User: The target is holo-[acyl-carrier-protein] synthase: MIIGTGIDLVDIPRFERTMTRTPRLRERLFAESERTLRLPSLAARYAAKEALIKALGGSDGVHWTEIEIASEPSGKPHFVLSGSTATVVEERGIVTLHLTLTHDAGLAAAFVVAEGAPL

The starting nanobody, numbered sequentially like the target, is: QGQLVESGGGLVQPGGSLRLSCADAGDNVRVVYMAWYRQAPGKERELVARITKGGKAQYADFVKGRFTISRDNAKSTLYLQMNSLKPEDTAMYYCARIVSPYLTSLKYYWGQGTRVTVSA

A model of the two together, with the target as the first chain:
Amino acid sequence: MIIGTGIDLVDIPRFERTMTRTPRLRERLFAESERTLRLPSLAARYAAKEALIKALGGSDGVHWTEIEIASEPSGKPHFVLSGSTATVVEERGIVTLHLTLTHDAGLAAAFVVAEGAPL
Amino acid sequence: QGQLVESGGGLVQPGGSLRLSCADAGDNVRVVYMAWYRQAPGKERELVARITKGGKAQYADFVKGRFTISRDNAKSTLYLQMNSLKPEDTAMYYCARIVSPYLTSLKYYWGQGTRVTVSA
Repeated sequence: MIIGTGIDLVDIPRFERTMTRTPRLRERLFAESERTLRLPSLAARYAAKEALIKALGGSDGVHWTEIEIASEPSGKPHFVLSGSTATVVEERGIVTLHLTLTHDAGLAAAFVVAEGAPL
Repeated sequence: QGQLVESGGGLVQPGGSLRLSCADAGDNVRVVYMAWYRQAPGKERELVARITKGGKAQYADFVKGRFTISRDNAKSTLYLQMNSLKPEDTAMYYCARIVSPYLTSLKYYWGQGTRVTVSA
């Protein structure tokens, strides 16, 4: 049962300029494990976090640093949530978050599907 | 696994009422739903009602407004109020805790069940 969906696009060169101009954003927006990544990878994670927030229908109780995007050895991305953000997802009855990422033409894109348990 | 304990089942006449209780002595880590399932002899286990941590309830179509699921977070107890009981409601009723520890798969934890018999 689909509870929500979200999509987001990030202009990678613009994201890189913003992050360079405002270095504190790295700490404000990204989990500690993410902060050493190269800027194009951070742009994809920014898109993923925005897409998640859209799939939730809002940001009440959501903190950006509680949203971590981790990779399997295969390169497949997935969400790791903590704190009040994990609680929000549980309260919505979300049992699975599907995430896909892509890069092309100077854009990073993320698509999220939030699923509840089957009836 | 032995941390969910159902009670309140019994024999009741058609049209009668029962209130099932489920004591949840386990931790609440990554719990998404608490639920009631039922299984009649020779049939598959089926969802009756489920409730999210946030209190949103969902019911199977056959419930048709007759049952109400609720949760008392202070007592760590899940309830099922069953009204207007019919012979076809006769089954073993199970409490379930549904968790998604990594947001990739579901894990179900079951109680031992409580028997409900609806007959004249």

Advisor: Every structure and every effect on binding here is a computed prediction, not a measurement.

User: Indicate whether the binder substitution Thr104Arg raises, lowers, or preserves binding to the target.

Advisor: It raises predicted binding, so this mutant becomes the incumbent, the design that further substitutions build on. In CDR3, Thr104 only grazes the target's Val95 and Thr96. The longer, positively charged arginine forms a salt bridge with target Glu72, which probably explains the gain.

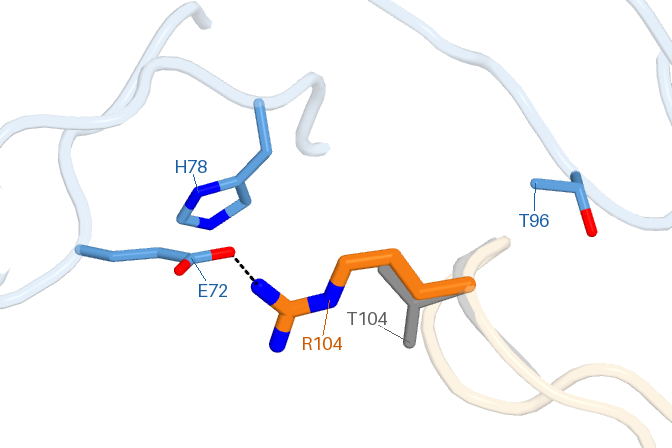
Thr104Arg, with the old side chain gray, the new one orange, and target Glu72, His78 and Thr96 blue. Throughout, dashed lines are the polar contacts of just the one model drawn; the discussion ignores those that don't recur across predictions.

User: Consider Arg30Gly. Does it raise, lower, or preserve binding?

Advisor: It lowers predicted binding, and the incumbent stays. Arg30 in CDR1 forms a salt bridge with target Glu90, which glycine hardly reaches. New CDR3 contacts with target Val95 and His78 apparently cannot make up for the lost charge pair.

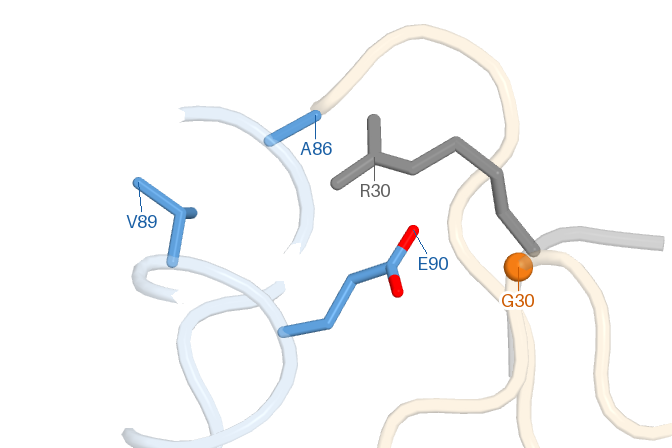
Arg30Gly beside target Ala86, Val89 and Glu90.

User: Should Tyr102Arg with Ser105Gly be avoided?

Advisor: Not necessarily; the pair is predicted to be about neutral, though it is not carried forward. Neither tyrosine nor arginine at CDR3 position 102 keeps a steady hold on the target. Ser105 brushes target Val95, and glycine brushes Val95 and Thr96, so little changes at the interface.

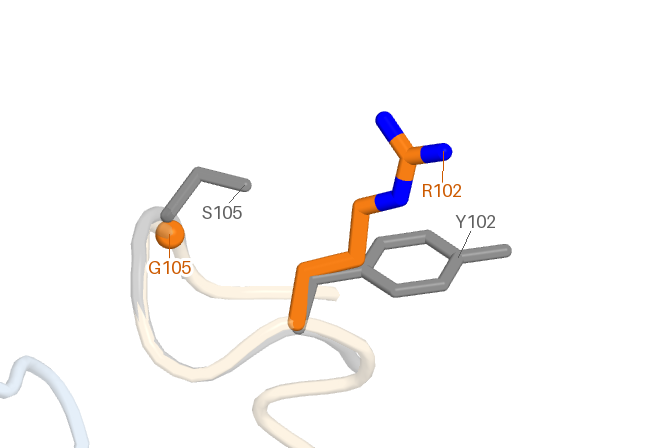
Tyr102Arg and Ser105Gly, with no target residue near enough to draw.

User: Indicate what Arg30Gly with Tyr33Phe does to binding.

Advisor: It lowers predicted binding sharply, and the model cannot place this mutant reliably. Glycine cannot form the salt bridge to target Glu90. Tyr33, also in CDR1, rests against target Gly93, Val95 and Ala117 and hydrogen-bonds to the Gly93 backbone, and phenylalanine lacks its hydroxyl. The pair fares worse than Arg30Gly alone, suggesting that the hydroxyl matters in this background.

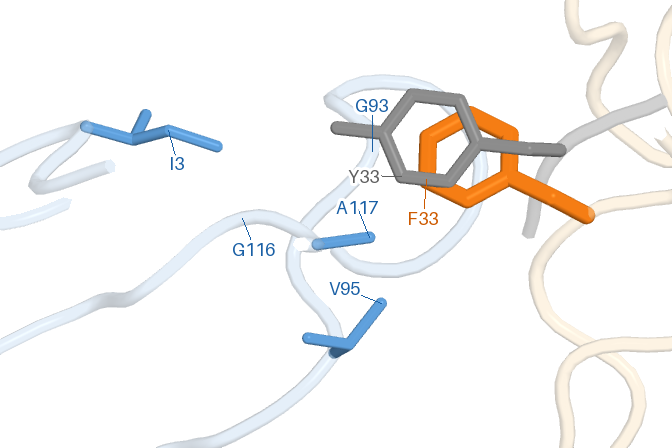
Tyr33Phe among target Gly93, Val95 and Ala117.

User: Consider Val29Leu with Leu106Ala. How does binding respond?

Advisor: Predicted binding rises greatly, and both substitutions join Arg104 in the incumbent. CDR1 position 29 has no lasting target contact with either side chain. In CDR3, Leu106 lies against target Val95, Ala117 and Pro118, while alanine keeps only Val95, and binder Arg104 gains a backbone hydrogen bond to target Thr96. A smaller side chain may let the loop settle against the target strand, but neither substitution can be credited separately.

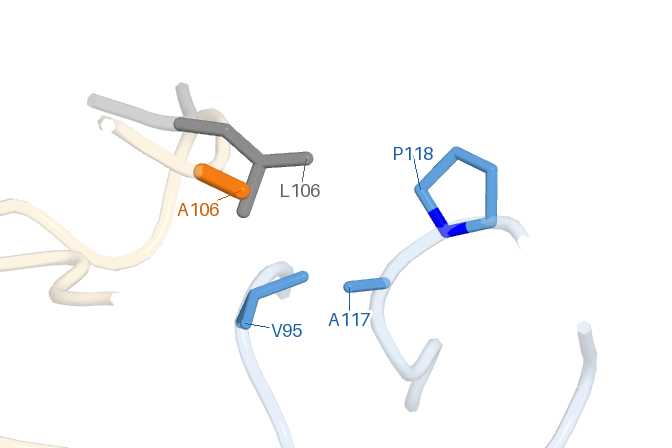
Leu106Ala beside target Val95, Ala117 and Pro118.

User: Should Arg30Tyr with Val31Ala be avoided?

Advisor: Yes, modelled binding drops steeply. Binder Arg30 packs against and pairs with target Glu90, which Val31 lightly touches, and neither replacement holds a stable contact. The nanobody shifts, picking up contacts with target Glu91, Val95 and Leu119, while its Val32 leaves target Gly93 and its Tyr33 and Arg50 stop packing against target Ala117. Losing the CDR1 charge pair may contribute to that movement.

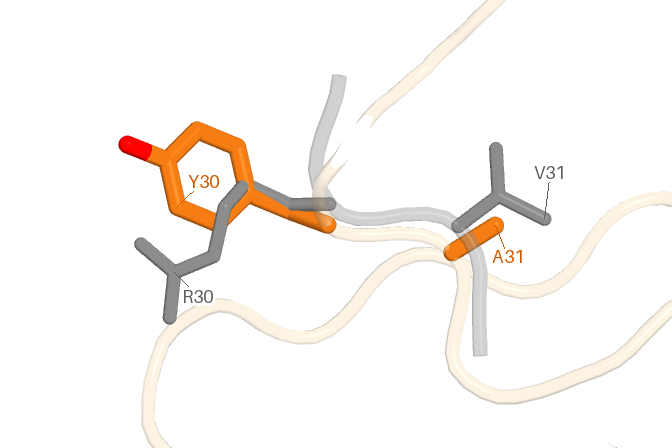
Arg30Tyr and Val31Ala, with the earlier binder overlaid on the mutant's pose and no target residue near enough to draw.

User: Indicate whether Arg30His with Tyr33Trp raises, lowers, or preserves binding.

Advisor: It lowers computed binding substantially. The shorter, mostly uncharged histidine only skims target Glu90. Tryptophan keeps the hydrogen bond and packing with target Gly93 but, despite its larger ring, loses Val95 and Ala117. Binder Thr52 also comes away from Gly93. Either substitution could be responsible.

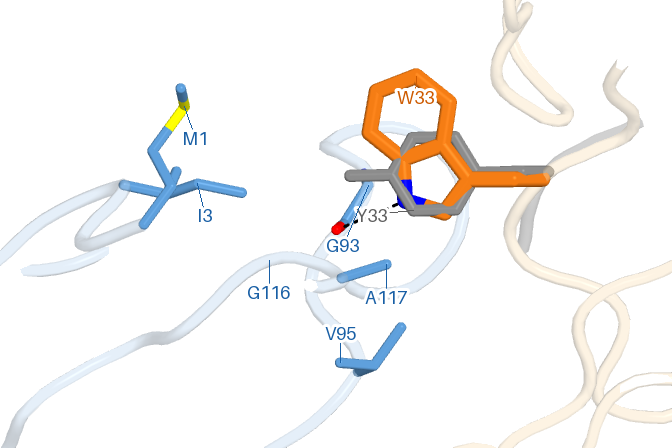
Tyr33Trp with target residues including Gly93, Val95 and Ala117.

User: Consider Arg30Gly on the present incumbent. What happens to binding?

Advisor: Predicted binding falls, so Arg30 stays. Glycine makes a backbone hydrogen bond to target Glu90, and CDR3 adds contacts with target Val89, Leu97 and His78. These seem to be worth less than arginine's packing and salt bridge with Glu90.

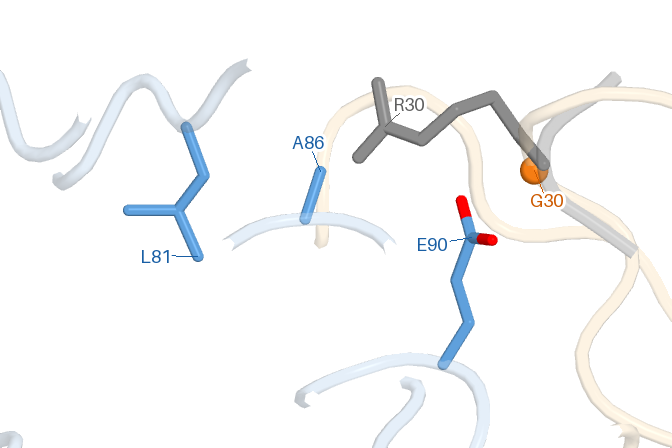
Arg30Gly beside target Leu81, Ala86 and Glu90.

User: Should Leu103Tyr with Arg104Lys be avoided?

Advisor: Yes, expected binding drops heavily, and no dependable pose emerges. In the incumbent's CDR3, Leu103 sits against target Leu81 and Arg104 pairs with target Glu72, while their backbones hydrogen-bond along the target strand from Val95 to Leu97. Tyrosine may be too bulky there, or lysine may fail to reproduce arginine's reach despite keeping its charge.

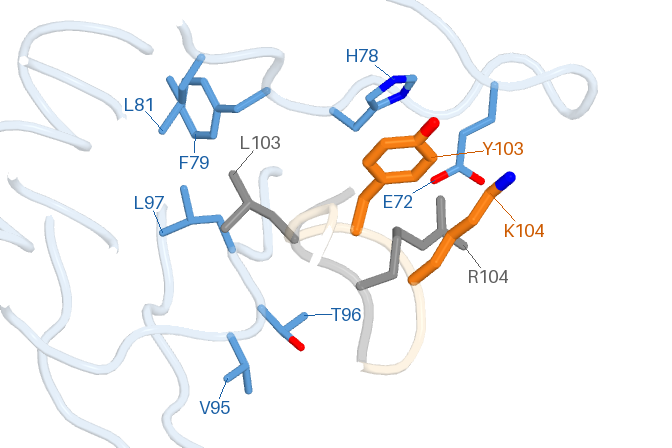
Leu103Tyr and Arg104Lys near target Glu72, Leu81, Val95 and Leu97.

User: Indicate how Arg50Tyr affects binding.

Advisor: It lowers predicted binding severely and leaves the binder's placement uncertain. Arg50 in CDR2 lies against target Ala117 and hydrogen-bonds to the backbone of Ala117 and Pro118. Arginine's flexible side chain can donate hydrogen bonds to neighbouring carbonyls at once, which a rigid ring bearing one hydroxyl probably cannot match.

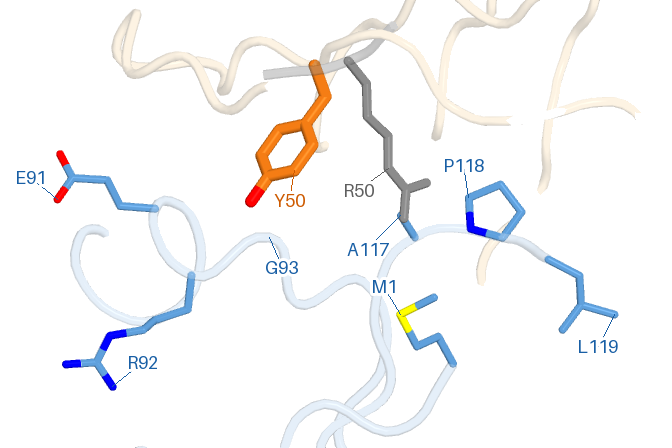
Arg50Tyr near target Ala117, Pro118 and Leu119.

User: Consider Ser105Gly by itself. Does it raise, lower, or preserve binding?

Advisor: It raises modelled binding, and Gly105 enters the incumbent. Serine merely grazes target Val95 and Thr96, whereas glycine's backbone hydrogen-bonds to both. Binder Arg104 gives up its bond to Thr96 and engages target His78, while binder Thr52 loses its packing against target Gly93. Glycine's flexibility may help CDR3 align with the strand. The earlier neutral mutant included Tyr102Arg and lacked Leu29 and Ala106, so the benefit appears to depend on context.

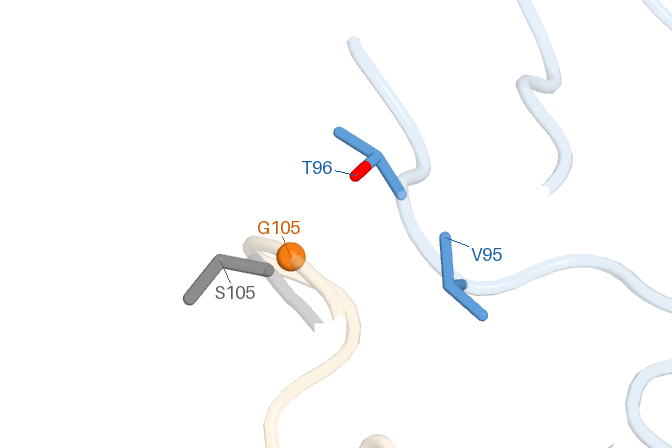
Ser105Gly beside target Val95 and Thr96.

User: Should Tyr33Arg with Leu103Phe be avoided?

Advisor: Yes, predicted binding plunges, with no trustworthy pose. Arginine brings a charge to where Tyr33 covers the target's nonpolar Gly93, Val95 and Ala117. Phenylalanine puts a broad ring where Leu103 fits against target Leu81. Either could be a mismatch.

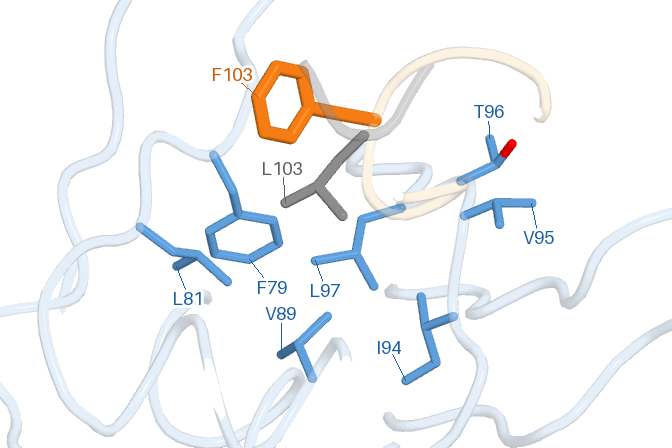
Leu103Phe, overlaid on the earlier design's pose, near target Phe79, Leu81 and Leu97.

User: Indicate whether Tyr33Phe with Lys56Arg raises, lowers, or preserves binding.

Advisor: It raises predicted binding, and the incumbent takes both. Phe33 keeps only the packing against target Gly93, without tyrosine's hydrogen bond. In CDR2, Lys56 has no consistent contact, while arginine just reaches target Glu91. Binder Thr52 trades its bond to the Glu91 backbone for packing and another hydrogen bond with that residue, and binder Arg30 bonds to the target's Leu81 backbone. Some packing against target Glu90 and Ala117 is lost. These mixed changes do not clearly explain the gain, and neither substitution is isolated, but the hydroxyl is evidently dispensable here.

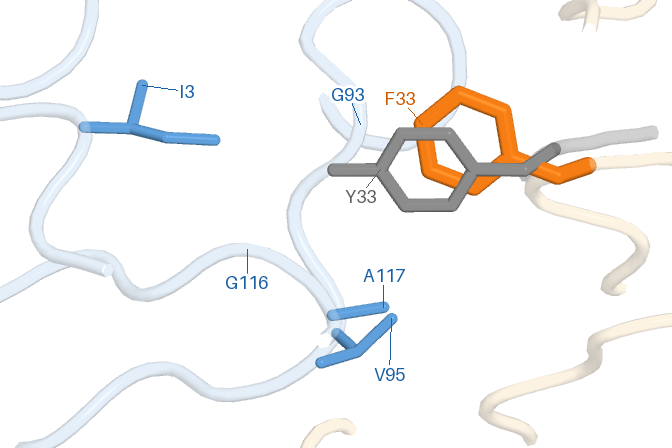
Tyr33Phe near target Ile3, Gly93, Val95 and Ala117.

User: Consider Phe33Tyr with Arg50Tyr. Which way does binding go?

Advisor: Computed binding falls a long way. Tyr33 regains its hydrogen bond to target Gly93, but Tyr50 only leans on target Leu119, giving up the bonds to the Ala117 and Pro118 backbone. The contacts just gained by binder Arg30 and Thr52 also disappear. Arg50Tyr is the likelier cause, since it is also damaging alone.

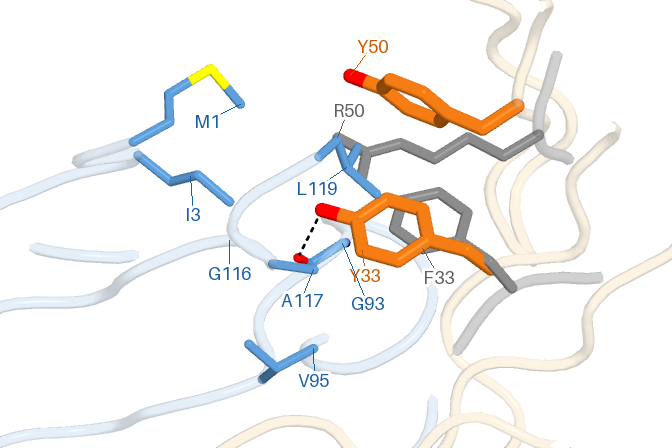
Phe33Tyr and Arg50Tyr near target Gly93, Ala117 and Leu119.

User: Should Val32Trp be avoided?

Advisor: Yes, a large drop in binding is predicted. Val32 in CDR1 nestles against target Gly93 and Val95. Tryptophan instead contacts target Glu90 and bonds to the Ile94 backbone. Packing grows elsewhere, but binder Arg30, Arg50 and Lys53 lose hydrogen bonds to target Leu81, Pro118 and Glu91, respectively. The large ring probably disturbs the surrounding fit.

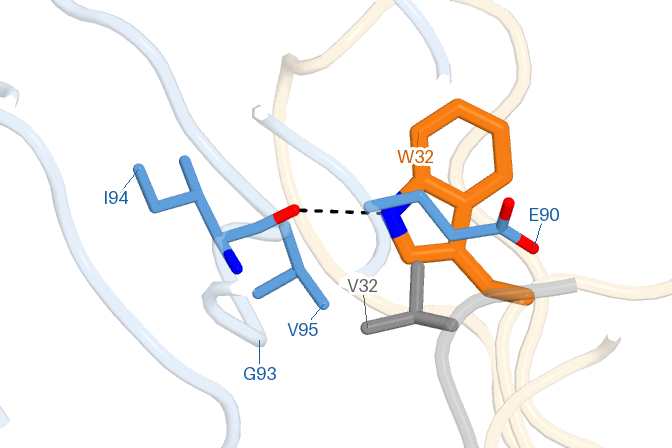
Val32Trp beside target Glu90, Gly93, Ile94 and Val95.

User: Indicate what Leu103Ile with Ala106Phe does to binding.

Advisor: It lowers expected binding drastically, and the model settles on no clear pose. Binder Leu103 fits against target Leu81 and Leu97 and pairs its backbone with Leu97. Isoleucine branches closer to the backbone and might upset that arrangement. Phenylalanine might also crowd the spot where Ala106 meets target Val95, and the effects cannot be separated.

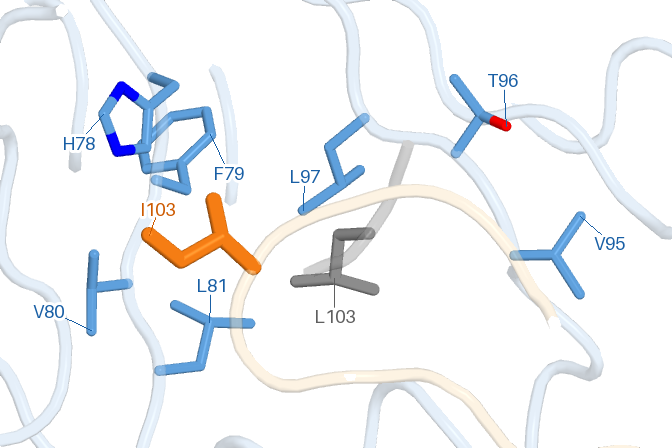
Leu103Ile, overlaid on the earlier design's pose, near target Leu81, Val95 and Leu97.

User: Consider Arg50Phe with Arg104Tyr. Does it raise, lower, or preserve binding?

Advisor: It lowers predicted binding greatly, so the incumbent stands. Phe50 lies against target Gly93, Val95 and Ala117 but cannot supply arginine's hydrogen bonds. Tyr104 rests on target Glu72 and His78, without the salt bridge or the backbone bond to Val95. The binder changes position, and aromatic packing seems a poor replacement for these polar anchors.

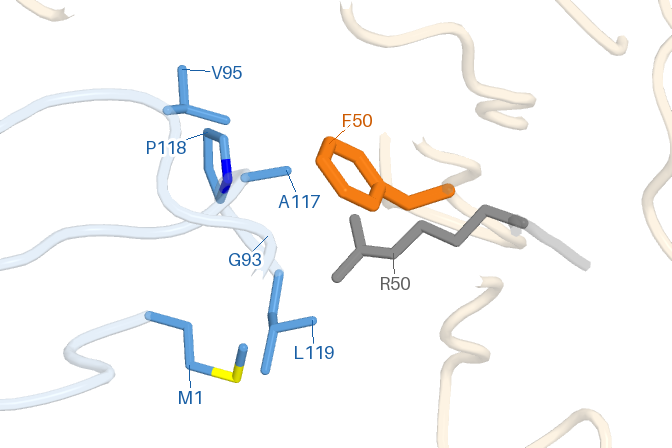
Arg50Phe near target Gly93, Val95, Ala117 and Pro118.

User: Which design is best overall?

Advisor: The one carrying Val29Leu, Tyr33Phe, Lys56Arg, Thr104Arg, Ser105Gly and Leu106Ala. It is predicted to bind far better than the starting nanobody, with a confidently modelled interface.

Its sequence is: QGQLVESGGGLVQPGGSLRLSCADAGDNLRVVFMAWYRQAPGKERELVARITKGGRAQYADFVKGRFTISRDNAKSTLYLQMNSLKPEDTAMYYCARIVSPYLRGAKYYWGQGTRVTVSA

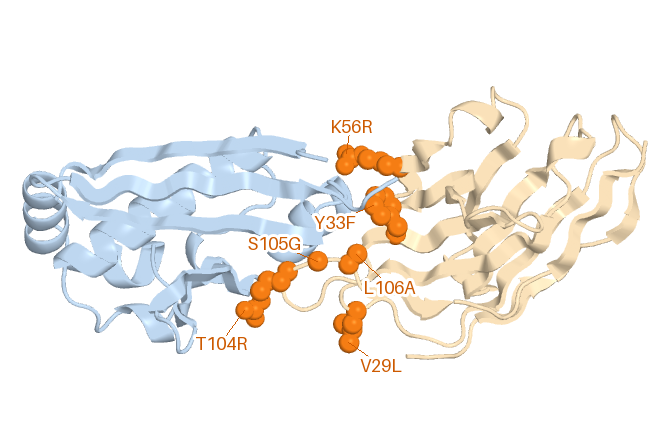
The final complex, with the target pale blue, the binder pale orange, and side chains that differ from the start as orange spheres.

User: What does this target want from a binder?

Advisor: The predictions favor a CDR3 whose backbone hydrogen-bonds along the target strand from Val95 to Leu97. In that loop, Leu103 supplies nonpolar packing against target Leu81 and Leu97, Arg104 pairs with target Glu72, and small residues follow: glycine at 105 and alanine at 106, the latter supported only alongside Leu29.

They also favor arginine at binder position 50, for the backbone of target Ala117 and Pro118, and at 30, for target Glu90 or, in the final design, the Leu81 backbone. Binder Thr52 and Lys53 engage the target's acidic helix at Glu90 and Glu91, though neither is varied. Over target Gly93, the preference is for compact valine at binder position 32 and phenylalanine or tyrosine at 33, with phenylalanine coming out ahead when paired with Arg56.

The clearest things to avoid are glycine at 30, tryptophan at 32 and tyrosine at 50. Every mutant that replaces Leu103 or Arg104 also fares far worse, although each carries a second substitution. On this surface, the predictions generally reward charge pairs and backbone hydrogen bonds over added aromatic bulk.